A protein surface that mixes glutamine and glutamate with exposed leucine and phenylalanine poses a double problem. A binder has to cover the oily side chains while giving the polar groups beside them hydrogen bonds in place of those they made with water. The target here, an HTH MarR-type domain-containing protein from Bacillales, presented such a surface to a nanobody. All structures and effects on binding were computed with a model, and none was measured.

Target sequence: MHTAEFARLLDLIVKDYQTHMEEELAPTLTTSQLTVLELLEQQGNLKPSDLIPFLSTTPAAVTMLLDRMERGELIRRDRDENDRRNVWVSITDKGQSEVRRGIEVRNAYLSGVLNRISSHNQQLLVFLLGKISGTK

Starting nanobody: QVQLVESGGGLVQPGGSLRLSCAASGFTLSRYYNYWVRQAPGKGPEWLSHMEARNGNTKYTDSVKGRFTISRDNAKNTLYLQMNSLKPDDTAVYYCVAFLLGGFGYSYWGQGTQVTVSS

Folding the sequences together gives this model.
Amino acid sequence: MHTAEFARLLDLIVKDYQTHMEEELAPTLTTSQLTVLELLEQQGNLKPSDLIPFLSTTPAAVTMLLDRMERGELIRRDRDENDRRNVWVSITDKGQSEVRRGIEVRNAYLSGVLNRISSHNQQLLVFLLGKISGTK
Amino acid sequence: QVQLVESGGGLVQPGGSLRLSCAASGFTLSRYYNYWVRQAPGKGPEWLSHMEARNGNTKYTDSVKGRFTISRDNAKNTLYLQMNSLKPDDTAVYYCVAFLLGGFGYSYWGQGTQVTVSS
Repeated sequence: MHTAEFARLLDLIVKDYQTHMEEELAPTLTTSQLTVLELLEQQGNLKPSDLIPFLSTTPAAVTMLLDRMERGELIRRDRDENDRRNVWVSITDKGQSEVRRGIEVRNAYLSGVLNRISSHNQQLLVFLLGKISGTK
Repeated sequence: QVQLVESGGGLVQPGGSLRLSCAASGFTLSRYYNYWVRQAPGKGPEWLSHMEARNGNTKYTDSVKGRFTISRDNAKNTLYLQMNSLKPDDTAVYYCVAFLLGGFGYSYWGQGTQVTVSS
């Protein structure tokens, strides 16, 4: 049984990655903020309620996060013209610049890590991780 | 509810062509990164080509560049792989994959479609 070895290696990799991202994104961006910006880039405009499952957090925490992001001019919130109960979150030009920077930081780090192994093994690693991460 | 279904595989002679289709239901394909991945018996998986969420930008691995073309029909919610100049080495099960970058949610995979290139 290799579960102990896997758990140790997973913890090391994830911790190293998270530490790197926190250090390189600071002070203008947090990892939670990058997550929101990346979702907006990929999904388009979203309601705050759409973010809850992606962030695995509470509605109150999402509201506080969005408040901070709006104060930092990373996003805008606008009422829906057709249903005034709904608020739409959209990315700003500043937010677009910051998500691009965040993606570049992540890609530079991950490229460095993956270059330790062959292209063949990189493809196998991603494939196997996909299988165990909850493939449908 | 959520499905990706590949079709269009089959037996073809070397030099021939096939067009694979991947029909998505239960989600909007253009809001996800879309990939074609193949796996041949006795070989590792090969990530061939992808199309980015929303903007539709494409990338190809060197082994298929110039021979294979990825495309998406957003109205039909369907991804395609046009495969030309097929070689015996292209024999594999071809999978359609959709996911979001940044670790959000699940990766969605089709069941795969077999492509066999043999004389």

Residues are numbered sequentially along each chain, not by an antibody scheme. At the outset, the nanobody's loops gathered around target Gln42, Gln43 and Phe54, while its framework lay against target Phe127. Each candidate was compared with the parent sequence, the best design up to that point.

With Y106F+S107K in CDR3, computed binding went down. Binder Tyr106 had rested against target Gly134 and Lys136, and Ser107 had only grazed that end of the chain. The candidate could not be placed reliably on the target, so the lost hydroxyl and the added charge both remained possible causes.

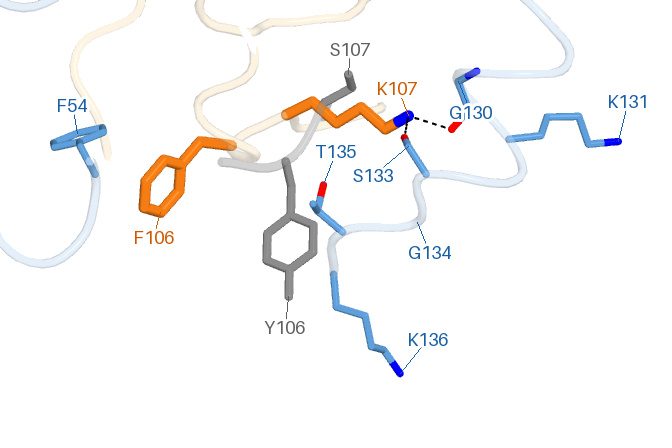
Y106F+S107K is shown near target Gly134, Thr135 and Lys136, with old side chains gray, new ones orange and target residues blue. Only one of the repeated predictions is pictured each time, with dashes for its possible hydrogen bonds; the text goes by what most predictions agree on, which may be fewer bonds.

Y32Q+Y106R ranked lower than the parent sequence. Binder Tyr32, in CDR1, had no lasting contact with the target. An arginine at binder position 106 might have been repelled by target Lys136, but no dependable model of the complex emerged to support that inference.

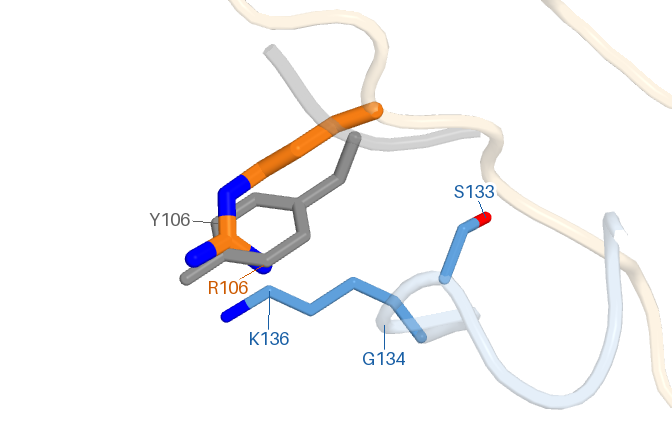
Y106R is overlaid on the parent's pose beside target Ser133, Gly134 and Lys136.

The single CDR2 substitution R54Y weakened predicted binding. Binder Arg54 had donated a hydrogen bond to the backbone of target Glu41 and lain along Gln42 and Gln43. The tyrosine's position was uncertain, but a rigid ring probably could not imitate a flexible chain tipped with hydrogen-bond donors.

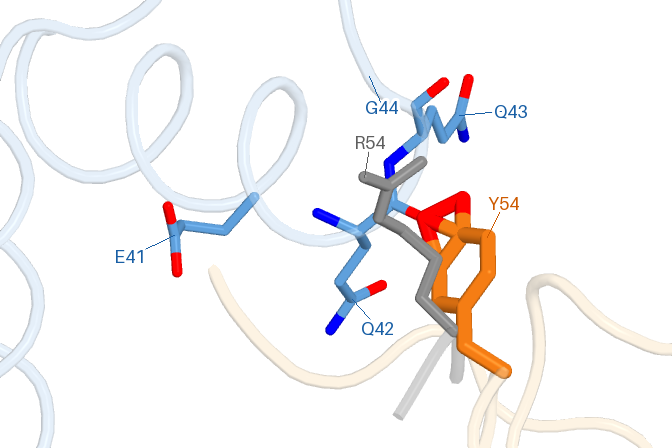
R54Y is shown with target Glu41, Gln42, Gln43 and Gly44.

The candidate R31Q+A53T underperformed in silico. In CDR1, Arg31 had packed against target Gln43 and bonded to it through both backbone and side chain, while Ala53 in CDR2 just reached target Gln42. Shortening the arginine or adding a branched side chain near Gln42 could have upset this arrangement, although the new geometry was unresolved.

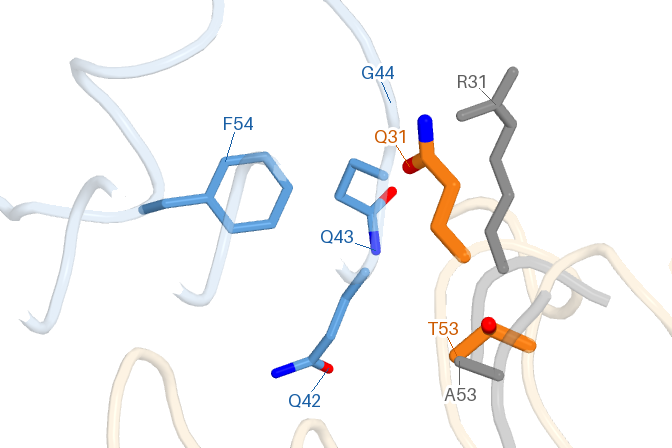
R31Q+A53T appears beside target Gln42, Gln43, Gly44 and Phe54.

Under Y32H+R54N, the modelled interface deteriorated, and no trustworthy binding orientation was found. Asparagine can donate hydrogen bonds, but it may have been too short to reach the backbone of target Glu41 as binder Arg54 had. An indirect effect of replacing binder Tyr32 could not be excluded.

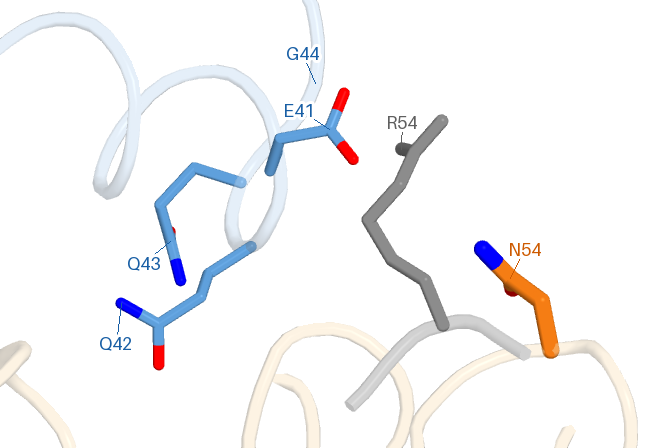
R54N is superimposed on the parent's pose near target Glu41 to Gly44.

R31T+G102K lowered computed binding. It removed the arginine side chain that bonded to target Gln43 and put a lysine in CDR3, where Gly102 had skimmed target Glu38 and Arg106. With both charges nearby, lysine had no obvious electrostatic advantage, and the complex was too uncertain to show which substitution mattered.

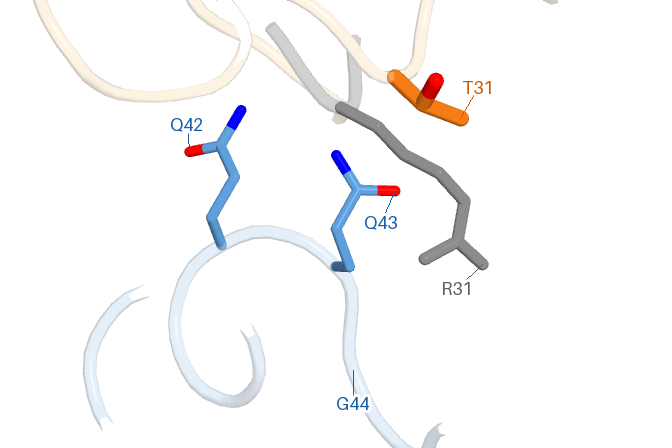
R31T is shown next to target Gln42, Gln43 and Gly44.

R31W left predicted binding about the same. Binder Trp31 kept its backbone hydrogen bond to target Gln43, gave up the side-chain bond, and spread its ring onto target Leu46, Asp50 and Phe54. Elsewhere, binder Tyr32 took over from Phe104 in packing against target Phe54, and binder Trp47 lost its backbone bond to target Gln123. Added packing apparently offset the lost bonds, and the parent sequence kept Arg31.

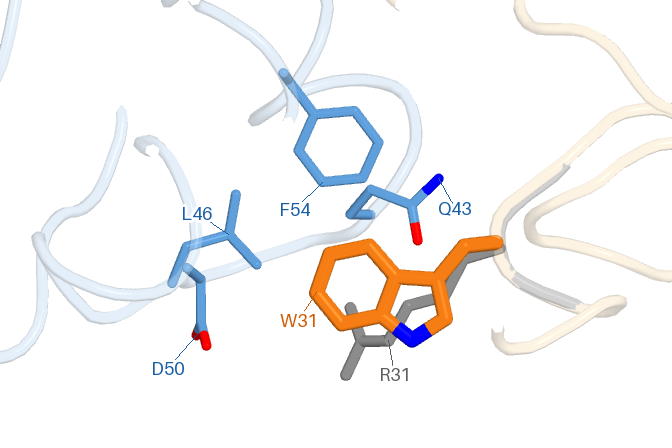
R31W is shown among target Gln43, Leu46, Asp50 and Phe54, with the old binder laid onto the new pose.

The combination R54Y+L101S ranked lower and had no well-defined placement. Leu101 in CDR3 had bonded to target Gln42 through its backbone, something serine could in principle also do. Because R54Y had already been unfavorable alone, the result said little about serine.

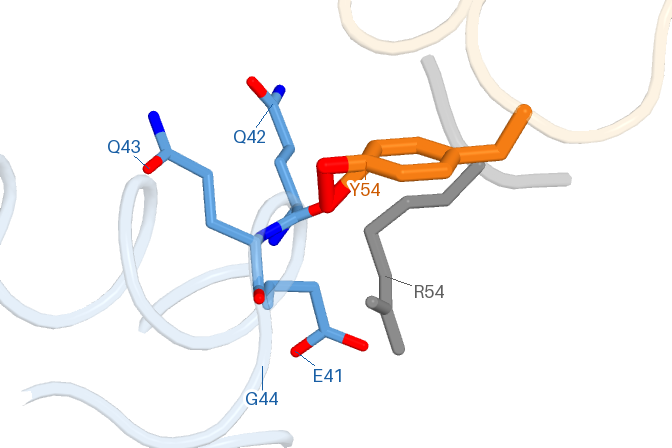
R54Y appears alongside target Glu41 to Gly44.

With F104R+Y106P in CDR3, computed binding went up, and this candidate became the parent sequence. Binder Phe104 had packed against target Thr35, Leu39 and Phe54, whereas Arg104 merely brushed Phe54. Binder Pro106 traded the tyrosine's packing for a glancing contact with target Thr135, and framework Gln39 stopped packing against target Phe127. These losses did not explain the gain. Proline may have stiffened the loop in a useful shape, but neither substitution was tested alone.

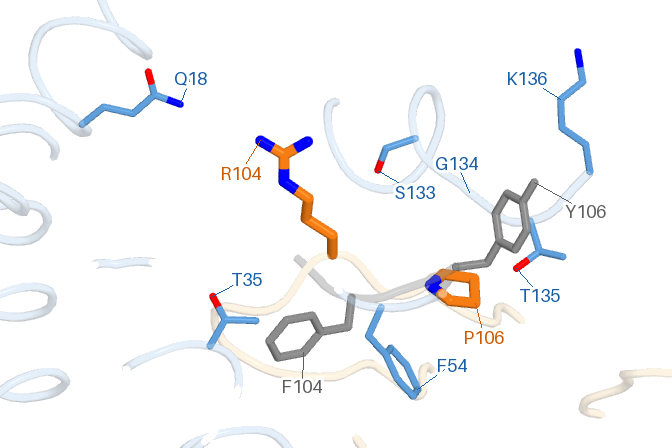
F104R+Y106P is shown with target Thr35, Phe54 and Ser133 to Lys136.

Introducing R104P made predicted binding weaker. Although binder Arg104 had touched target Phe54 only lightly, the nanobody could no longer be positioned with confidence. Proline lacks a backbone NH and restricts the chain's angles, so it may have distorted this part of CDR3.

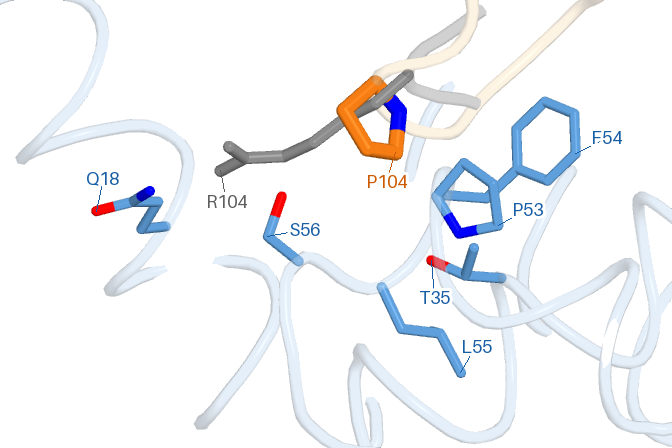
R104P is shown near target Pro53, Phe54, Leu55 and Ser56.

R54Y+G102R underperformed by a wide margin in silico. The candidate gave up binder Arg54, with its bond to target Glu41 and its packing along Gln42 to Gly44, and introduced a large cation near target Glu38 and Arg106. Crowding or repulsion there may have compounded the cost of R54Y, though no reliable structure showed it.

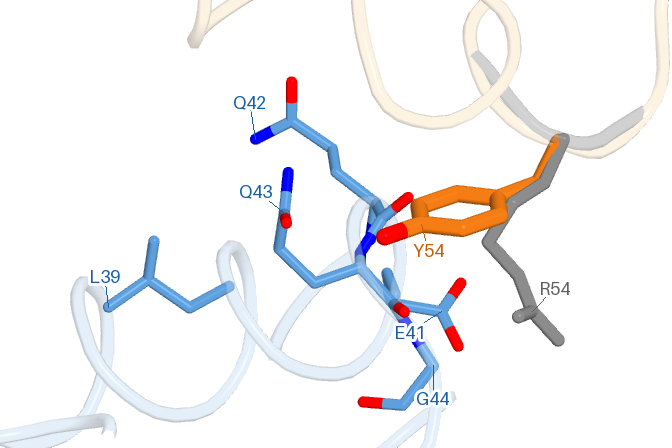
R54Y is laid onto the parent's pose beside target Leu39 and Glu41 to Gly44.

After L101F, the modelled interface improved greatly, and the substitution was carried forward. Binder Phe101 made the same backbone hydrogen bond to target Gln42 as leucine had. The new contact arose farther along CDR3, where Arg104 formed a backbone-to-backbone hydrogen bond with target Phe54. This suggested that the ring acted indirectly, by changing how the loop sat.

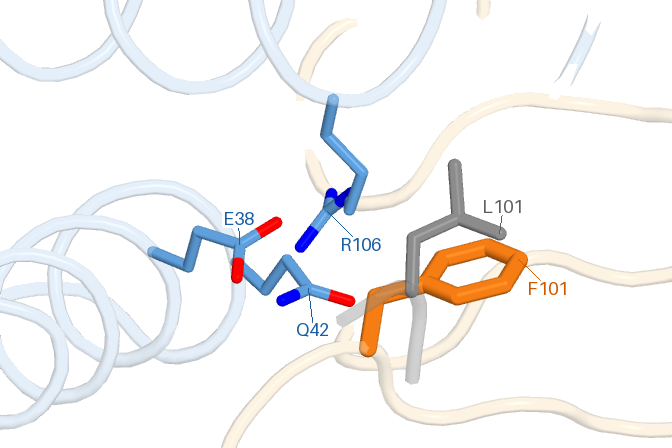
L101F appears with target Glu38, Gln42 and Arg106.

The conservative CDR3 substitution L100M ranked lower. Binder Leu100 had nestled among target Leu39, Gln42, Gln43 and Phe54, whereas methionine kept only Gln43 and Phe54. Both side chains are hydrophobic, so the likely difference was shape, with branched leucine filling the space better than linear methionine.

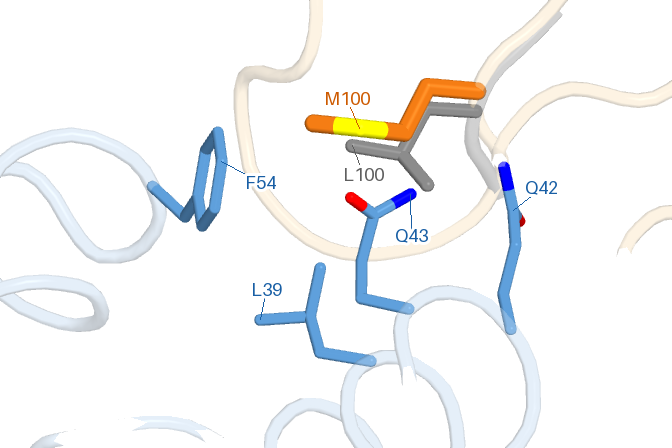
L100M is shown amid target Leu39, Gln42, Gln43 and Phe54.

For L100M+S107N, computed binding went down. Binder Met100 again lost the packing against target Leu39 and Gln42. Binder Asn107, replacing a serine that hardly met target Gly134, gained a hydrogen bond to target Ser133 and a backbone bond with Thr135. These did not rescue the methionine, perhaps because bonds to a chain's exposed end gain little over bonds to water.

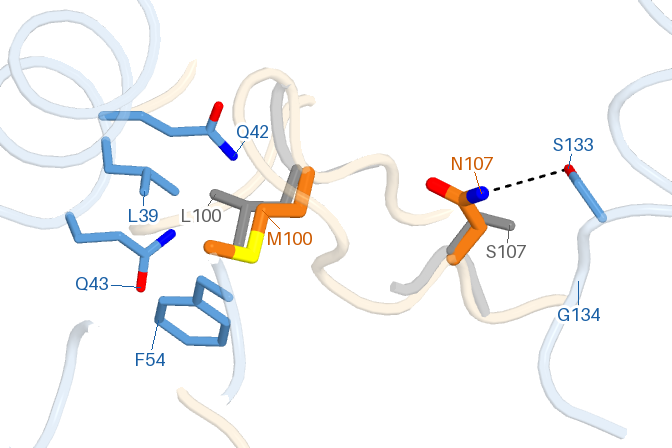
L100M+S107N is shown with target Leu39, Gln42, Phe54, Ser133 and Gly134.

F101K+R104M gave much weaker predicted binding and no credible placement. In the parent sequence, binder Arg104 had bonded to the backbone of target Phe54 and had both packed against and hydrogen-bonded to Ser56. Methionine has no side-chain donor, while lysine put a charge at binder position 101, whose backbone had held target Gln42. Either change could have unsettled CDR3.

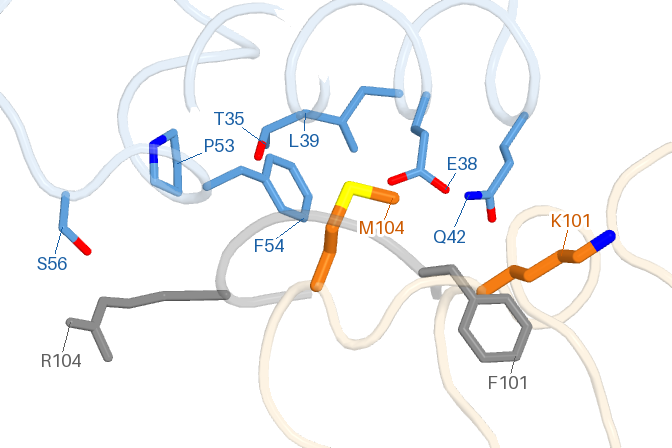
F101K+R104M appears near target Glu38, Gln42, Phe54 and Ser56.

With Y33L+R54H, the modelled interface deteriorated sharply. Tyr33 in CDR1 and Arg54 in CDR2 had both leaned on target Gln42, and histidine was probably too short to keep the arginine's bond to target Glu41. The new contacts could not be established, nor the loss divided between the substitutions.

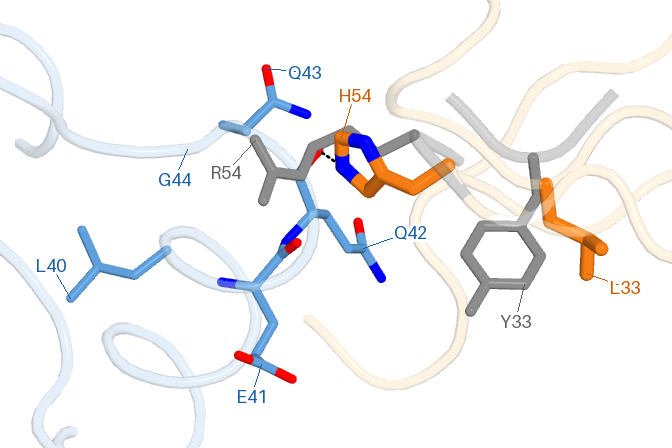
Y33L+R54H is shown beside target Leu40 to Gly44.

F101L+G102A outperformed the parent sequence in silico and replaced it. The restored Leu101 kept the backbone bond to target Gln42, and the methyl group of binder Ala102 packed against target Glu38 and Leu39, which glycine had only grazed. This candidate differed from the earlier F104R+Y106P parent by G102A alone, so its advantage over that design could be assigned to alanine, which probably filled a small gap. Phe101 was never tested together with Ala102.

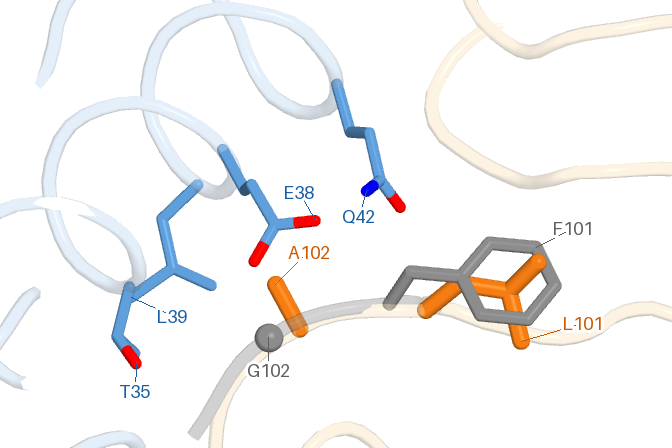
F101L+G102A is shown with target Thr35, Glu38, Leu39 and Gln42.

That candidate was the best overall. It carried G102A+F104R+Y106P relative to the starting nanobody and ranked far higher in predicted binding.

Final nanobody: QVQLVESGGGLVQPGGSLRLSCAASGFTLSRYYNYWVRQAPGKGPEWLSHMEARNGNTKYTDSVKGRFTISRDNAKNTLYLQMNSLKPDDTAVYYCVAFLLAGRGPSYWGQGTQVTVSS

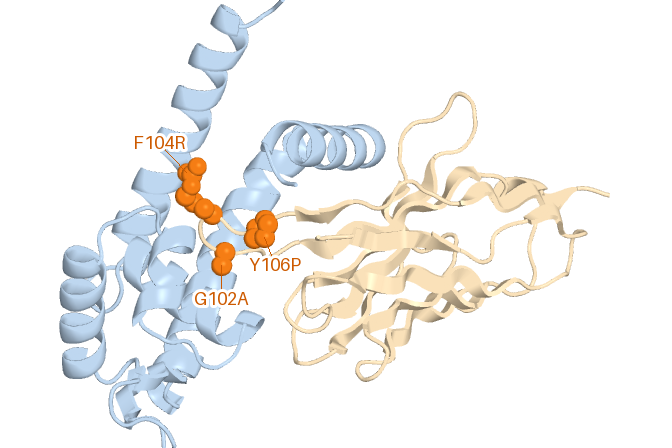
The whole final complex is shown with the target pale blue, the binder pale orange and the side chains that differ from the start as orange spheres.

The predictions favored a binder that offered hydrogen bonds to the target's Glu41 to Gln43 segment and packed closely around it. Binder Arg54 reached the backbone of target Glu41, and every candidate with tyrosine, asparagine or histidine in its place ranked lower, though only tyrosine was tested alone. Binder position 31 held target Gln43 with either arginine or tryptophan, while binder Tyr33 and Ala53 flanked target Gln42. Framework Val37, Pro45, Trp47 and Trp109, which were never varied, supplied a hydrophobic cover for target Phe127.

In CDR3, the predictions favored branched leucine at 100 against target Leu39 and Phe54, and a hydrophobic residue at 101 with its backbone bonded to target Gln42. They also favored a small alanine at 102 against target Glu38 and Leu39, and arginine at 104 bonding to target Phe54 and Ser56, accompanied by proline at 106. They argued against methionine at 100 and proline at 104. Less certainly, since these came only in pairs, they disfavored glutamine or threonine at 31, serine or lysine at 101, and long cations at 102.